# Substitutions in an antibody Fv against a flavodoxin-like protein

The target is a flavodoxin-like domain-containing protein from Candidatus Methanofastidiosa.

Target sequence: MKVCILYDSKFGTGKTCMEYLGSIIQDKGNDVDIYSVKEIKPDSVPDADLYIFSAPTHLANVSGKMKGFLKKIENKEGKRYSVITTCMAPDKSSATETMEKILNEKGMKRAVQSIKIRVKELKGPAEEYSKEQLKDLAKELMEELGD

Starting Fv, with heavy chain (HC) and light chain (LC) each numbered sequentially: VH: QVQLPESGPRLVKPSETLSLTCSVSGESISRGMNRWTWIRQHPGKGLEWIGNISRTEFAYYSPSLKTRLTISIDTSKNQFYLRLNSATAADTAVYYCARRGALIIHPNRAIQAISVWGQGTTVTVSS VL: DIVMTQSPLSLPVTPGEPASISCRSSQSVVDRDGRNLLDWYLQKPGQSPQLLIYLASNRVSGVPDRFSGSGSGTYFTLKISRVEAEDVGVYYCMQNLQYPYTFGQGTKVEIK

Here is the predicted structure of the unmutated complex.
């Protein structure tokens, strides 16, 4: 299938995680595109079977760049999505819920439960178990979307 | 600047294992969504893609070589490897390592392409 | 496997004149987004291959505009509007759609 990963990353941790996830998905025979929301316009997002959105959280909020990007997405009704956030305090963050709300309002459908990746410090790195979280996510996505 | 020097024995006896190393510099192989690639070129002939590997250690192989071919990666050494068992004279070639990865070619777009190549190393399989 | 067939295999040219190389695939190299996953390489004498054209028609940065690619589906053309001495070498098309990635046989361009 075709997978499009769209990320915002302030310090590179989110980018690194999405590159790792993209490699796992590619290993299973899928076509994967990856874009920074700083570098692609919402109306230029290619067609895909699955859209993966990743953004950092600061003080429990989703990044303003990702939030603005999601509000401008068009013509994705019925498309499947997954949300991943990076944060220092996952239990205190509402960023995934904010992103899900916007995506659901655009008519998109969540493919699997959103995940929160804990980072050790504001600038990273992600916790070592984040690789296992991303492997598990990829497995769930492949099972949900038919391999 | 990314460089991909190939190294290994230049002469291999028939039935022995052909082993090559690609040492990646200027970029970490533990980052990105790259597939680290082996391509060979027989004397006086064209290019043949033979396999690749990602940083997750999952490899793809050319069907014609799959039963004899192992590609591996060591992210701690920033290297990836080729092993071709039961070598024959037909395996005599120039071997290239290469990177298939994102090519950033205009704003808001990236494609996957084999765009960075090593210098190649000649391996001869002969008695 | 997708078989890539180039024509001609040998192309002697006079400097300043145009050159044209065709590449045909045994099946479509178009992805679901309508992109033609066909790349062109040049291997100059004594060098490794270098990517010239990606997605059938897009020049890599630094490639002179005398090189142009065209075509779609199963038939593609690389043109050099005015061949220069530095353009000699072997040109390969490659399909970038699916494993195993496959190259054409190569077209040797040389000055006659």
């Amino acid at each position: 299938m075709k997978v499009c990963i769209l990320y915002d990353s302030k310090f590179g941790t989110g980018k690194t995680c999405m590159e790792y996830l993209g490699s796992i998905i590619q290993d299973k025979g899928n076509d994967v595109d990856i874009y920074s929301v700083k570098e692609i316009k919402p109306d230029s997002v290619p067609d895909a079977d699955l859209y993966i959105f990743s953004a950092p959280t600061h003080l429990a909020n989703v990044s303003g760049k990702m939030k603005g990007f999601l509000k401008k997405i068009e013509n994705k009704e019925g498309k499947r999505y997954s949300v991943i956030t990076t944060c220092m305090a996952p239990d205190k963050s509402s960023a995934t819920e904010t992103m899900e709300k916007i995506l659901n309002e655009k008519g998109m459908k969540r493919a699997v439960q959103s995940i929160k990746i804990r980072v050790k410090e504001l600038k990273g790195p992600a916790e070592e178990y984040s690789k296992e979280q991303l492997k598990d996510l990829a497995k769930e996505l492949m099972e949900e979307l038919g391999d | 600047q990314v460089q991909l020097p190939e190294s290994g024995p230049r002469l291999v006896k028939p039935s022995e294992t052909l082993s090559l190393t690609c040492s990646v510099s200027g970029e970490s192989i533990s980052r990105g969504m790259n597939r680290w690639t082996w391509i060979r070129q027989h004397p006086g002939k064209g290019l043949e893609w033979i396999g690749n590997i990602s940083r997750t250690e999952f490899a793809y192989y050319s069907p014609s070589l799959k039963t004899r071919l192992t590609i591996s990666i060591d992210t701690s050494k920033n290297q990836f490897y080729l092993r071709l068992n039961s070598a024959t004279a037909a395996d005599t070639a120039v071997y290239y390592c290469a990177r298939r990865g994102a090519l950033i070619i205009h704003p808001n777009r990236a494609i996957q392409a084999i765009s960075v190549w090593g210098q190649g190393t000649t391996v001869t399989v002969s008695s | 496997d997708i078989v890539m067939t180039q024509s001609p295999l040998s192309l002697p040219v006079t400097p300043g004149e145009p050159a044209s190389i065709s590449c045909r695939s045994s099946q479509s190299v178009v992805d679901r987004d309508g992109r033609n996953l066909l790349d062109w390489y040049l291997q100059k004498p004594g060098q490794s291959p270098q990517l010239l054209i990606y997605l059938a028609s897009n020049r890599v940065s630094g490639v002179p505009d005398r090189f142009s690619g065209s075509g779609s589906g199963t038939y593609f053309t690389l043109k050099i509007s005015r061949v220069e001495a530095e353009d000699v070498g072997v040109y390969y098309c490659m399909q970038n759609l699916q494993y195993p990635y496959t190259f054409g046989q190569g077209t040797k361009v040389e000055i006659k």

None of these binders was made or tested, and every structure and binding effect is a prediction.

## CDR-H1 and CDR-H2

Is HC G32T expected to increase the binder's affinity for the target? No; a decrease is expected. Neither the starting design nor this CDR-H1 variant can be placed reliably on the target, so contacts cannot explain the difference. The starting design remains the current lead.

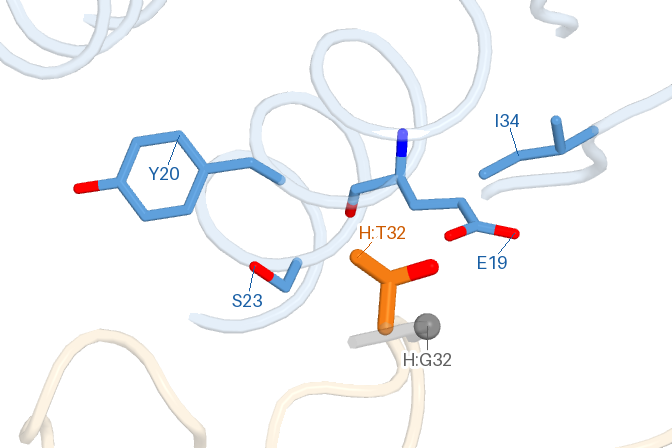
HC G32T near target E19, Y20, S23 and I34, with the old side chain in gray, the new one in orange and target residues in blue. Throughout, dashed lines are the polar contacts of just the one model drawn; the text follows the consensus of the predictions, so the two can differ.

Suppose HC F58Y were introduced into CDR-H2. What would happen to binding? It would likely improve. The model now settles on a binding mode, with the tyrosine resting against target D27. No hydrogen bond from the added hydroxyl appears, so its role is unclear. This variant becomes the current lead.

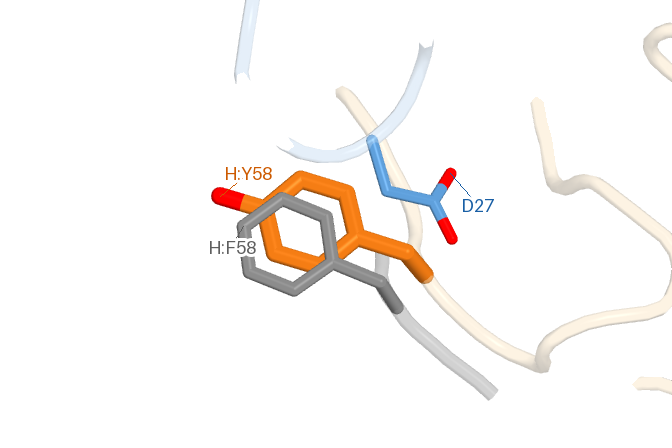
HC F58Y beside target D27.

Would you expect HC Y58D to loosen the binder's hold? Yes, it is predicted to loosen greatly. The ring that lay against target D27 is gone, and the placement becomes uncertain. An aspartate here probably repels D27 while offering little surface to cover it. HC Y58 stays.

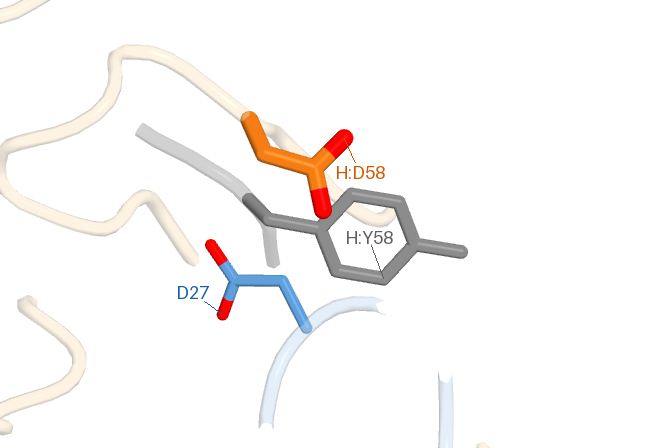
HC Y58D with target D27.

Does HC R55F reduce the predicted affinity? No, it raises it. The arginine in CDR-H2 leans on target Y20, while phenylalanine reaches both Y20 and S23. A flat, rigid ring plausibly fits this helix face better than a flexible, charged chain. Although HC M33 loses contact with target Q26, the substitution joins the current lead.

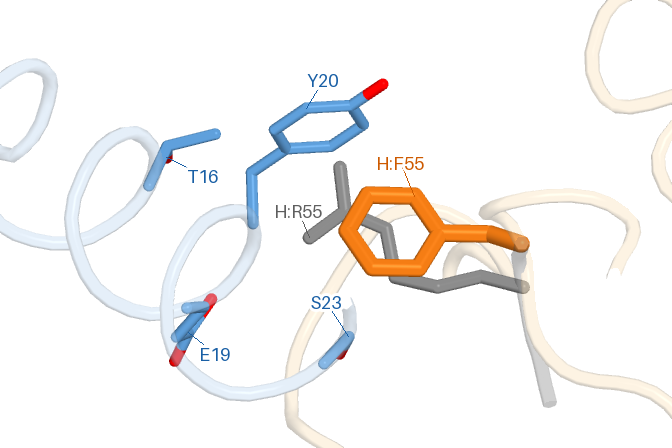
HC R55F among target T16, E19, Y20 and S23.

## Around target D27

Is HC Y60T a predicted upgrade over the current lead? No, it is a sideways move. The tyrosine in CDR-H2 hydrogen-bonds to the backbone of target D27, whereas the shorter threonine makes no lasting contact. That bond apparently contributes little, but with nothing gained, HC Y60 is kept.

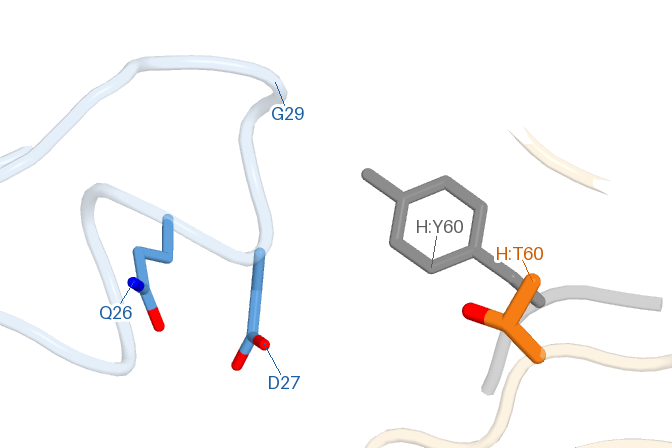
HC Y60T near target Q26, D27 and G29.

Is HC Y58S expected to increase affinity? No; a large decrease is expected. The tyrosine's contact with target D27 gives way to an unresolved binding mode. Serine is neutral, so charge repulsion cannot be the only way to fail here, and losing the ring's bulk probably matters. The current lead stands.

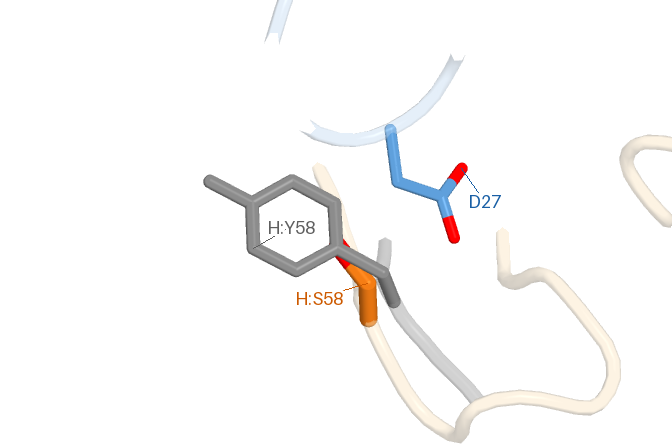
HC Y58S beside target D27.

What would happen to binding if HC T56Y were introduced? It would probably weaken sharply. This CDR-H2 threonine nestles against target Y20, S23 and I24 and hydrogen-bonds to D27. With tyrosine, the model finds no dependable placement. The site likely suits a small side chain with a hydroxyl close to the backbone and lacks room for a ring, so HC T56 stays.

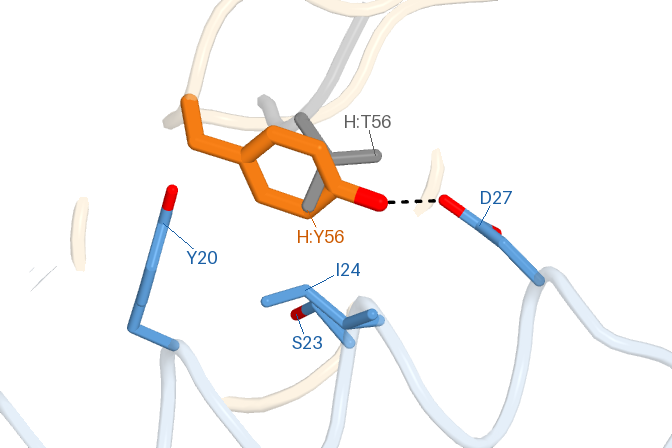
HC T56Y among target Y20, S23, I24 and D27.

## The target helix and the neighboring strand

Would you expect HC M33L to loosen the hold? No, it is predicted to tighten it. Methionine in CDR-H1 touches target G22 on the helix and V32 and I34 on the strand. Leucine keeps these contacts and adds E19 and S23, suggesting that its branched shape fills the space between helix and strand more snugly.

Elsewhere, HC N108 gains contact with target I40, while LC D33 comes near the like-charged target D47. The leucine is carried forward alongside HC F55 and Y58.

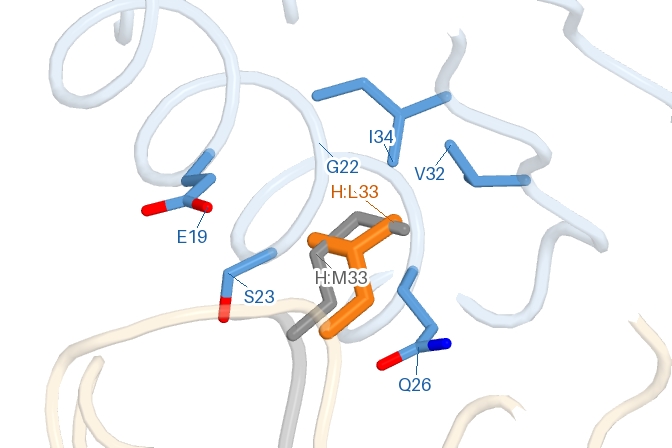
HC M33L among target E19, G22, S23, Q26, V32 and I34.

On this updated lead, does HC Y58D reduce the predicted affinity? Yes, it reduces it greatly. The tyrosine still lies against target D27, and replacing it again leaves the complex poorly defined. The gains at HC 33 and 55 apparently cannot offset a short acid facing another acid. The substitution is dropped.

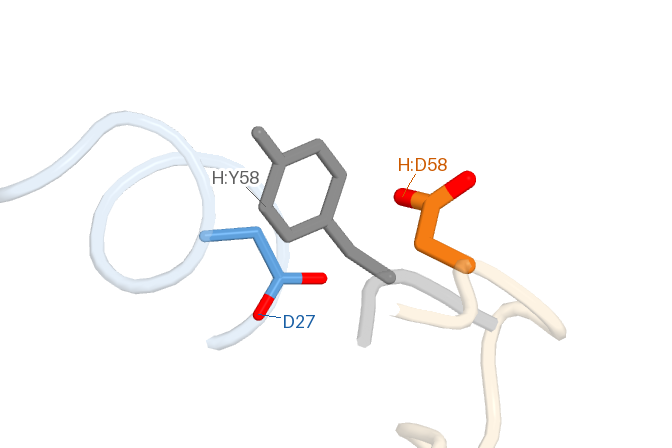
HC Y58D next to target D27.

Is HC F55E an upgrade for binding? No, it is predicted to be a steep downgrade. The phenylalanine now spans target E19, Y20 and S23, and the glutamate variant has no reliable binding mode. It probably pays both for losing the ring and for bringing negative charge toward E19. HC F55 remains.

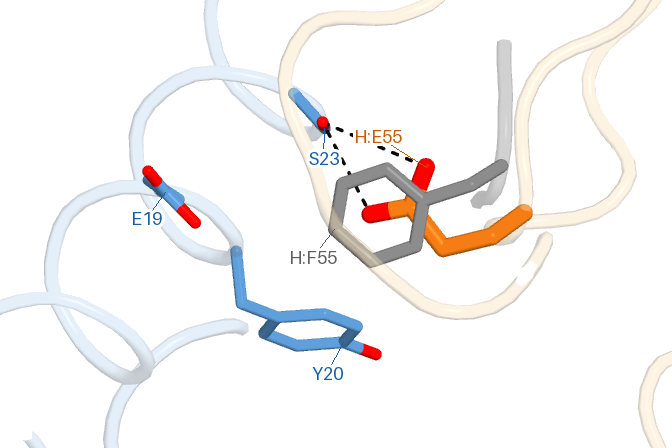
HC F55E with target E19, Y20 and S23.

Is HC Y58F expected to increase affinity? Yes, an increase is expected. Both rings rest against target D27, and HC R109 in CDR-H3 gains contact with target Y35. The variant becomes the current lead.

This restores the starting residue, even though the opposite substitution helped earlier. HC 33 and 55 have changed since then, so the preference seems to depend on the surroundings, and the local contacts do not explain the reversal. Across these trials, the ring appears to matter more than the hydroxyl.

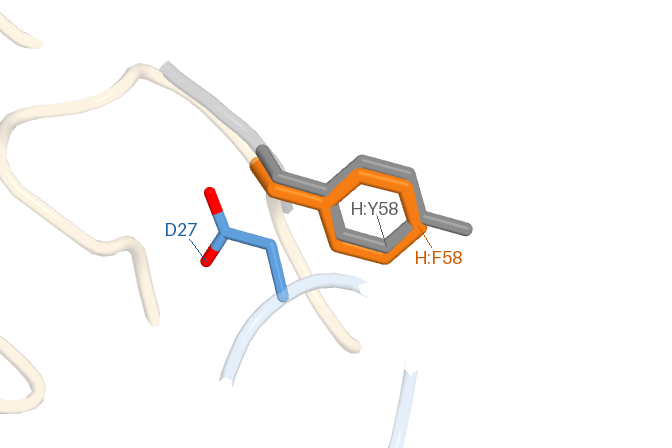
HC Y58F beside target D27.

Suppose HC F55Q were introduced. How would binding respond? It would probably weaken. Glutamine keeps contact with target Y20 and hydrogen-bonds to S23, but gives up the ring's close fit against E19 and S23. HC L33 loses its contact with target S23, HC T56 its hydrogen bond to S23, and HC N108 its packing against target E39. LC D33 also approaches the like-charged target D31.

The new hydrogen bond seems a poor trade for aromatic packing, so HC F55 is retained. The penalty is milder than with glutamate, which fits the idea that negative charge adds a cost of its own.

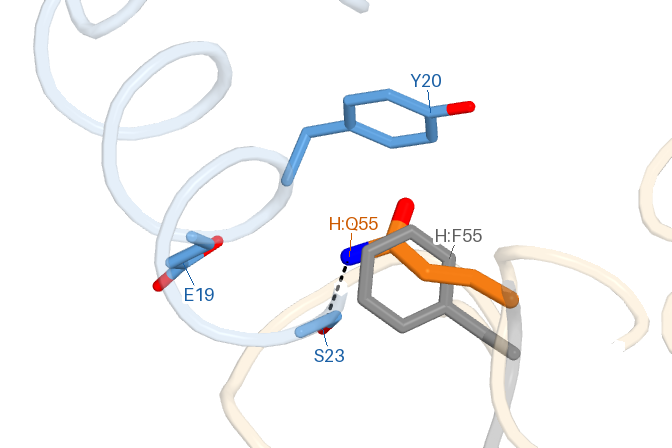
HC F55Q near target E19, Y20 and S23.

## The rim of the interface and CDR-H3

Would you expect HC Y60R to loosen the hold? Yes, the prediction is that it loosens. The hydrogen bond to the backbone of target D27 disappears, and arginine only grazes Q26, D27 and G29. In CDR-H3, HC N108 trades its packing and hydrogen bond at target E39 for similar contacts at S44, and HC R109 leaves target Y35.

Threonine gave up the same D27 bond without penalty on an earlier lead, so the cost may come from arginine itself or from this rearrangement. HC Y60 stays.

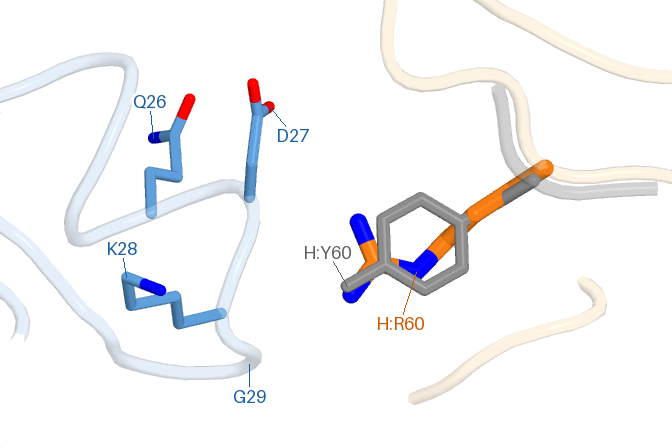
HC Y60R near target Q26, D27, K28 and G29.

Does HC G32L reduce the predicted affinity? Yes, and by a wide margin. The glycine's backbone hydrogen-bonds to target E19, while the leucine variant cannot be placed with confidence. Such a close approach probably leaves little room for a side chain, which would also fit the earlier loss with threonine. The glycine is kept.

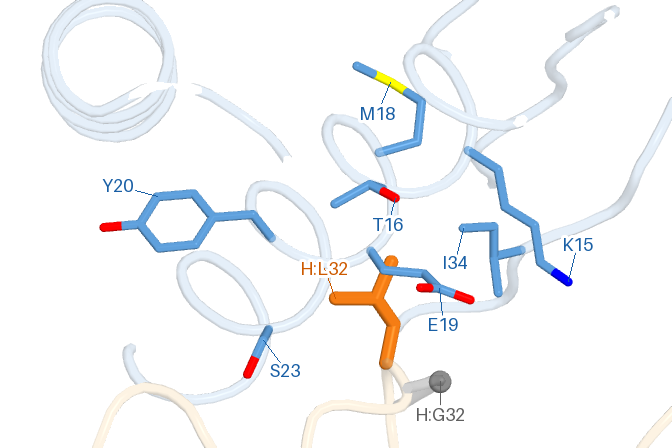
HC G32L laid onto the earlier design's pose, with target K15, T16, M18, E19, Y20, S23 and I34.

Is HC A113V an upgrade over the current lead? No, the model rates it a sideways move. Neither residue at this CDR-H3 position engages the target consistently, so the added bulk seems to have nothing to rest on. HC R109 loses contact with target Y35 without an evident cost. The current lead is unchanged.

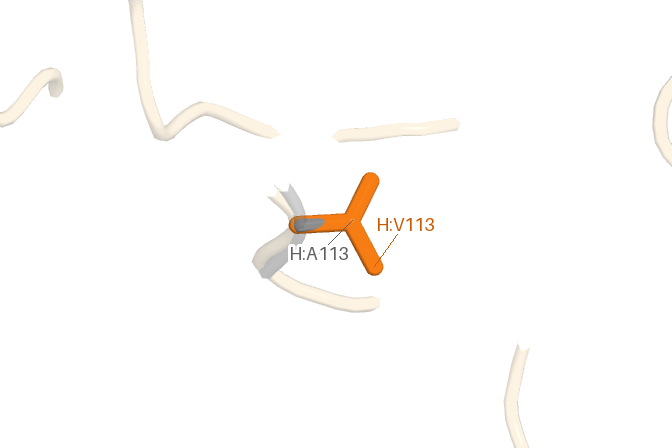
HC A113V, with no target residue close enough to be drawn.

Is HC A110S expected to increase affinity? No; essentially no change is expected. Alanine and serine at this CDR-H3 position both just brush target Y35, and the hydroxyl finds no partner on the target. The substitution is not carried forward.

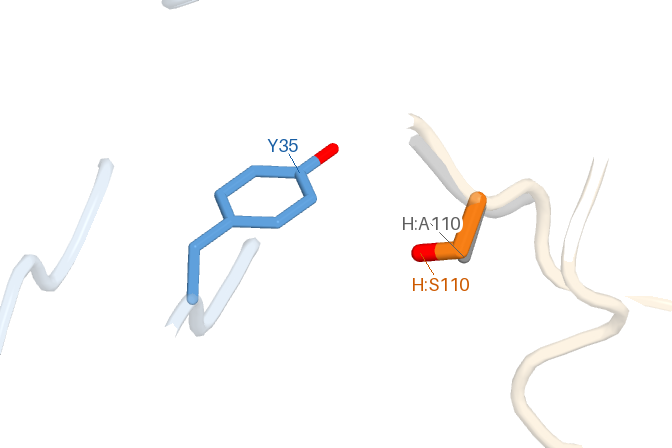
HC A110S beside target Y35.

## What the target wants from a binder

The best design overall carries HC M33L/R55F, with HC 58 back at its original phenylalanine. It is predicted to bind far better than the starting design, and its interface is modelled with confidence.

Final sequence: VH: QVQLPESGPRLVKPSETLSLTCSVSGESISRGLNRWTWIRQHPGKGLEWIGNISFTEFAYYSPSLKTRLTISIDTSKNQFYLRLNSATAADTAVYYCARRGALIIHPNRAIQAISVWGQGTTVTVSS VL: DIVMTQSPLSLPVTPGEPASISCRSSQSVVDRDGRNLLDWYLQKPGQSPQLLIYLASNRVSGVPDRFSGSGSGTYFTLKISRVEAEDVGVYYCMQNLQYPYTFGQGTKVEIK

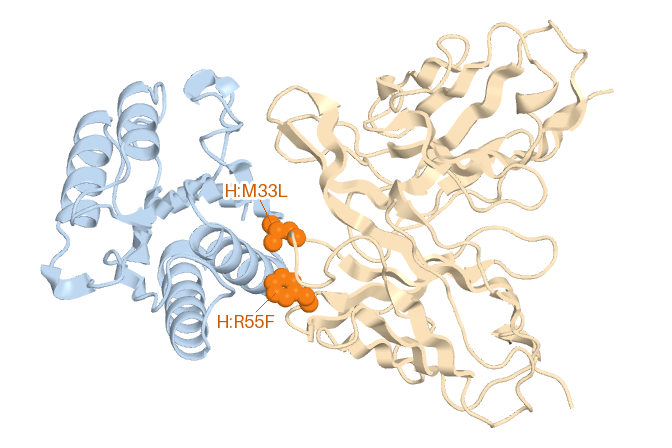
The whole final complex, with the target in pale blue, the binder in pale orange and side chains that differ from the start as orange spheres.

The predictions favor close packing along the target helix from E19 to D27. HC 33 does best with branched, nonpolar leucine reaching across to target V32 and I34, and HC 55 with an aromatic ring over target E19, Y20 and S23. HC 58 needs a ring against target D27, with phenylalanine preferred in the final setting. Between these bulky residues, the models favor small ones: glycine at HC 32 and threonine at HC 56.

Target D27 is the polar center of the modelled interface, forming a salt bridge with HC R35 and hydrogen bonds with HC S54, T56 and Y60. Farther out, HC N108 and R109 meet target Y35, E39, I40 and S44, while LC R32 and D33 pair with target D49 and K2, respectively. Of these binder residues, only HC T56 and Y60 were varied, so the importance of the others is untested.

The predictions argue against acids at HC 55 or 58, against trading either ring for the polar residues tried, against added bulk at HC 32 or 56, and against arginine at HC 60. Threonine at HC 60 and the modest substitutions at HC 110 and 113 are tolerated but bring no predicted gain.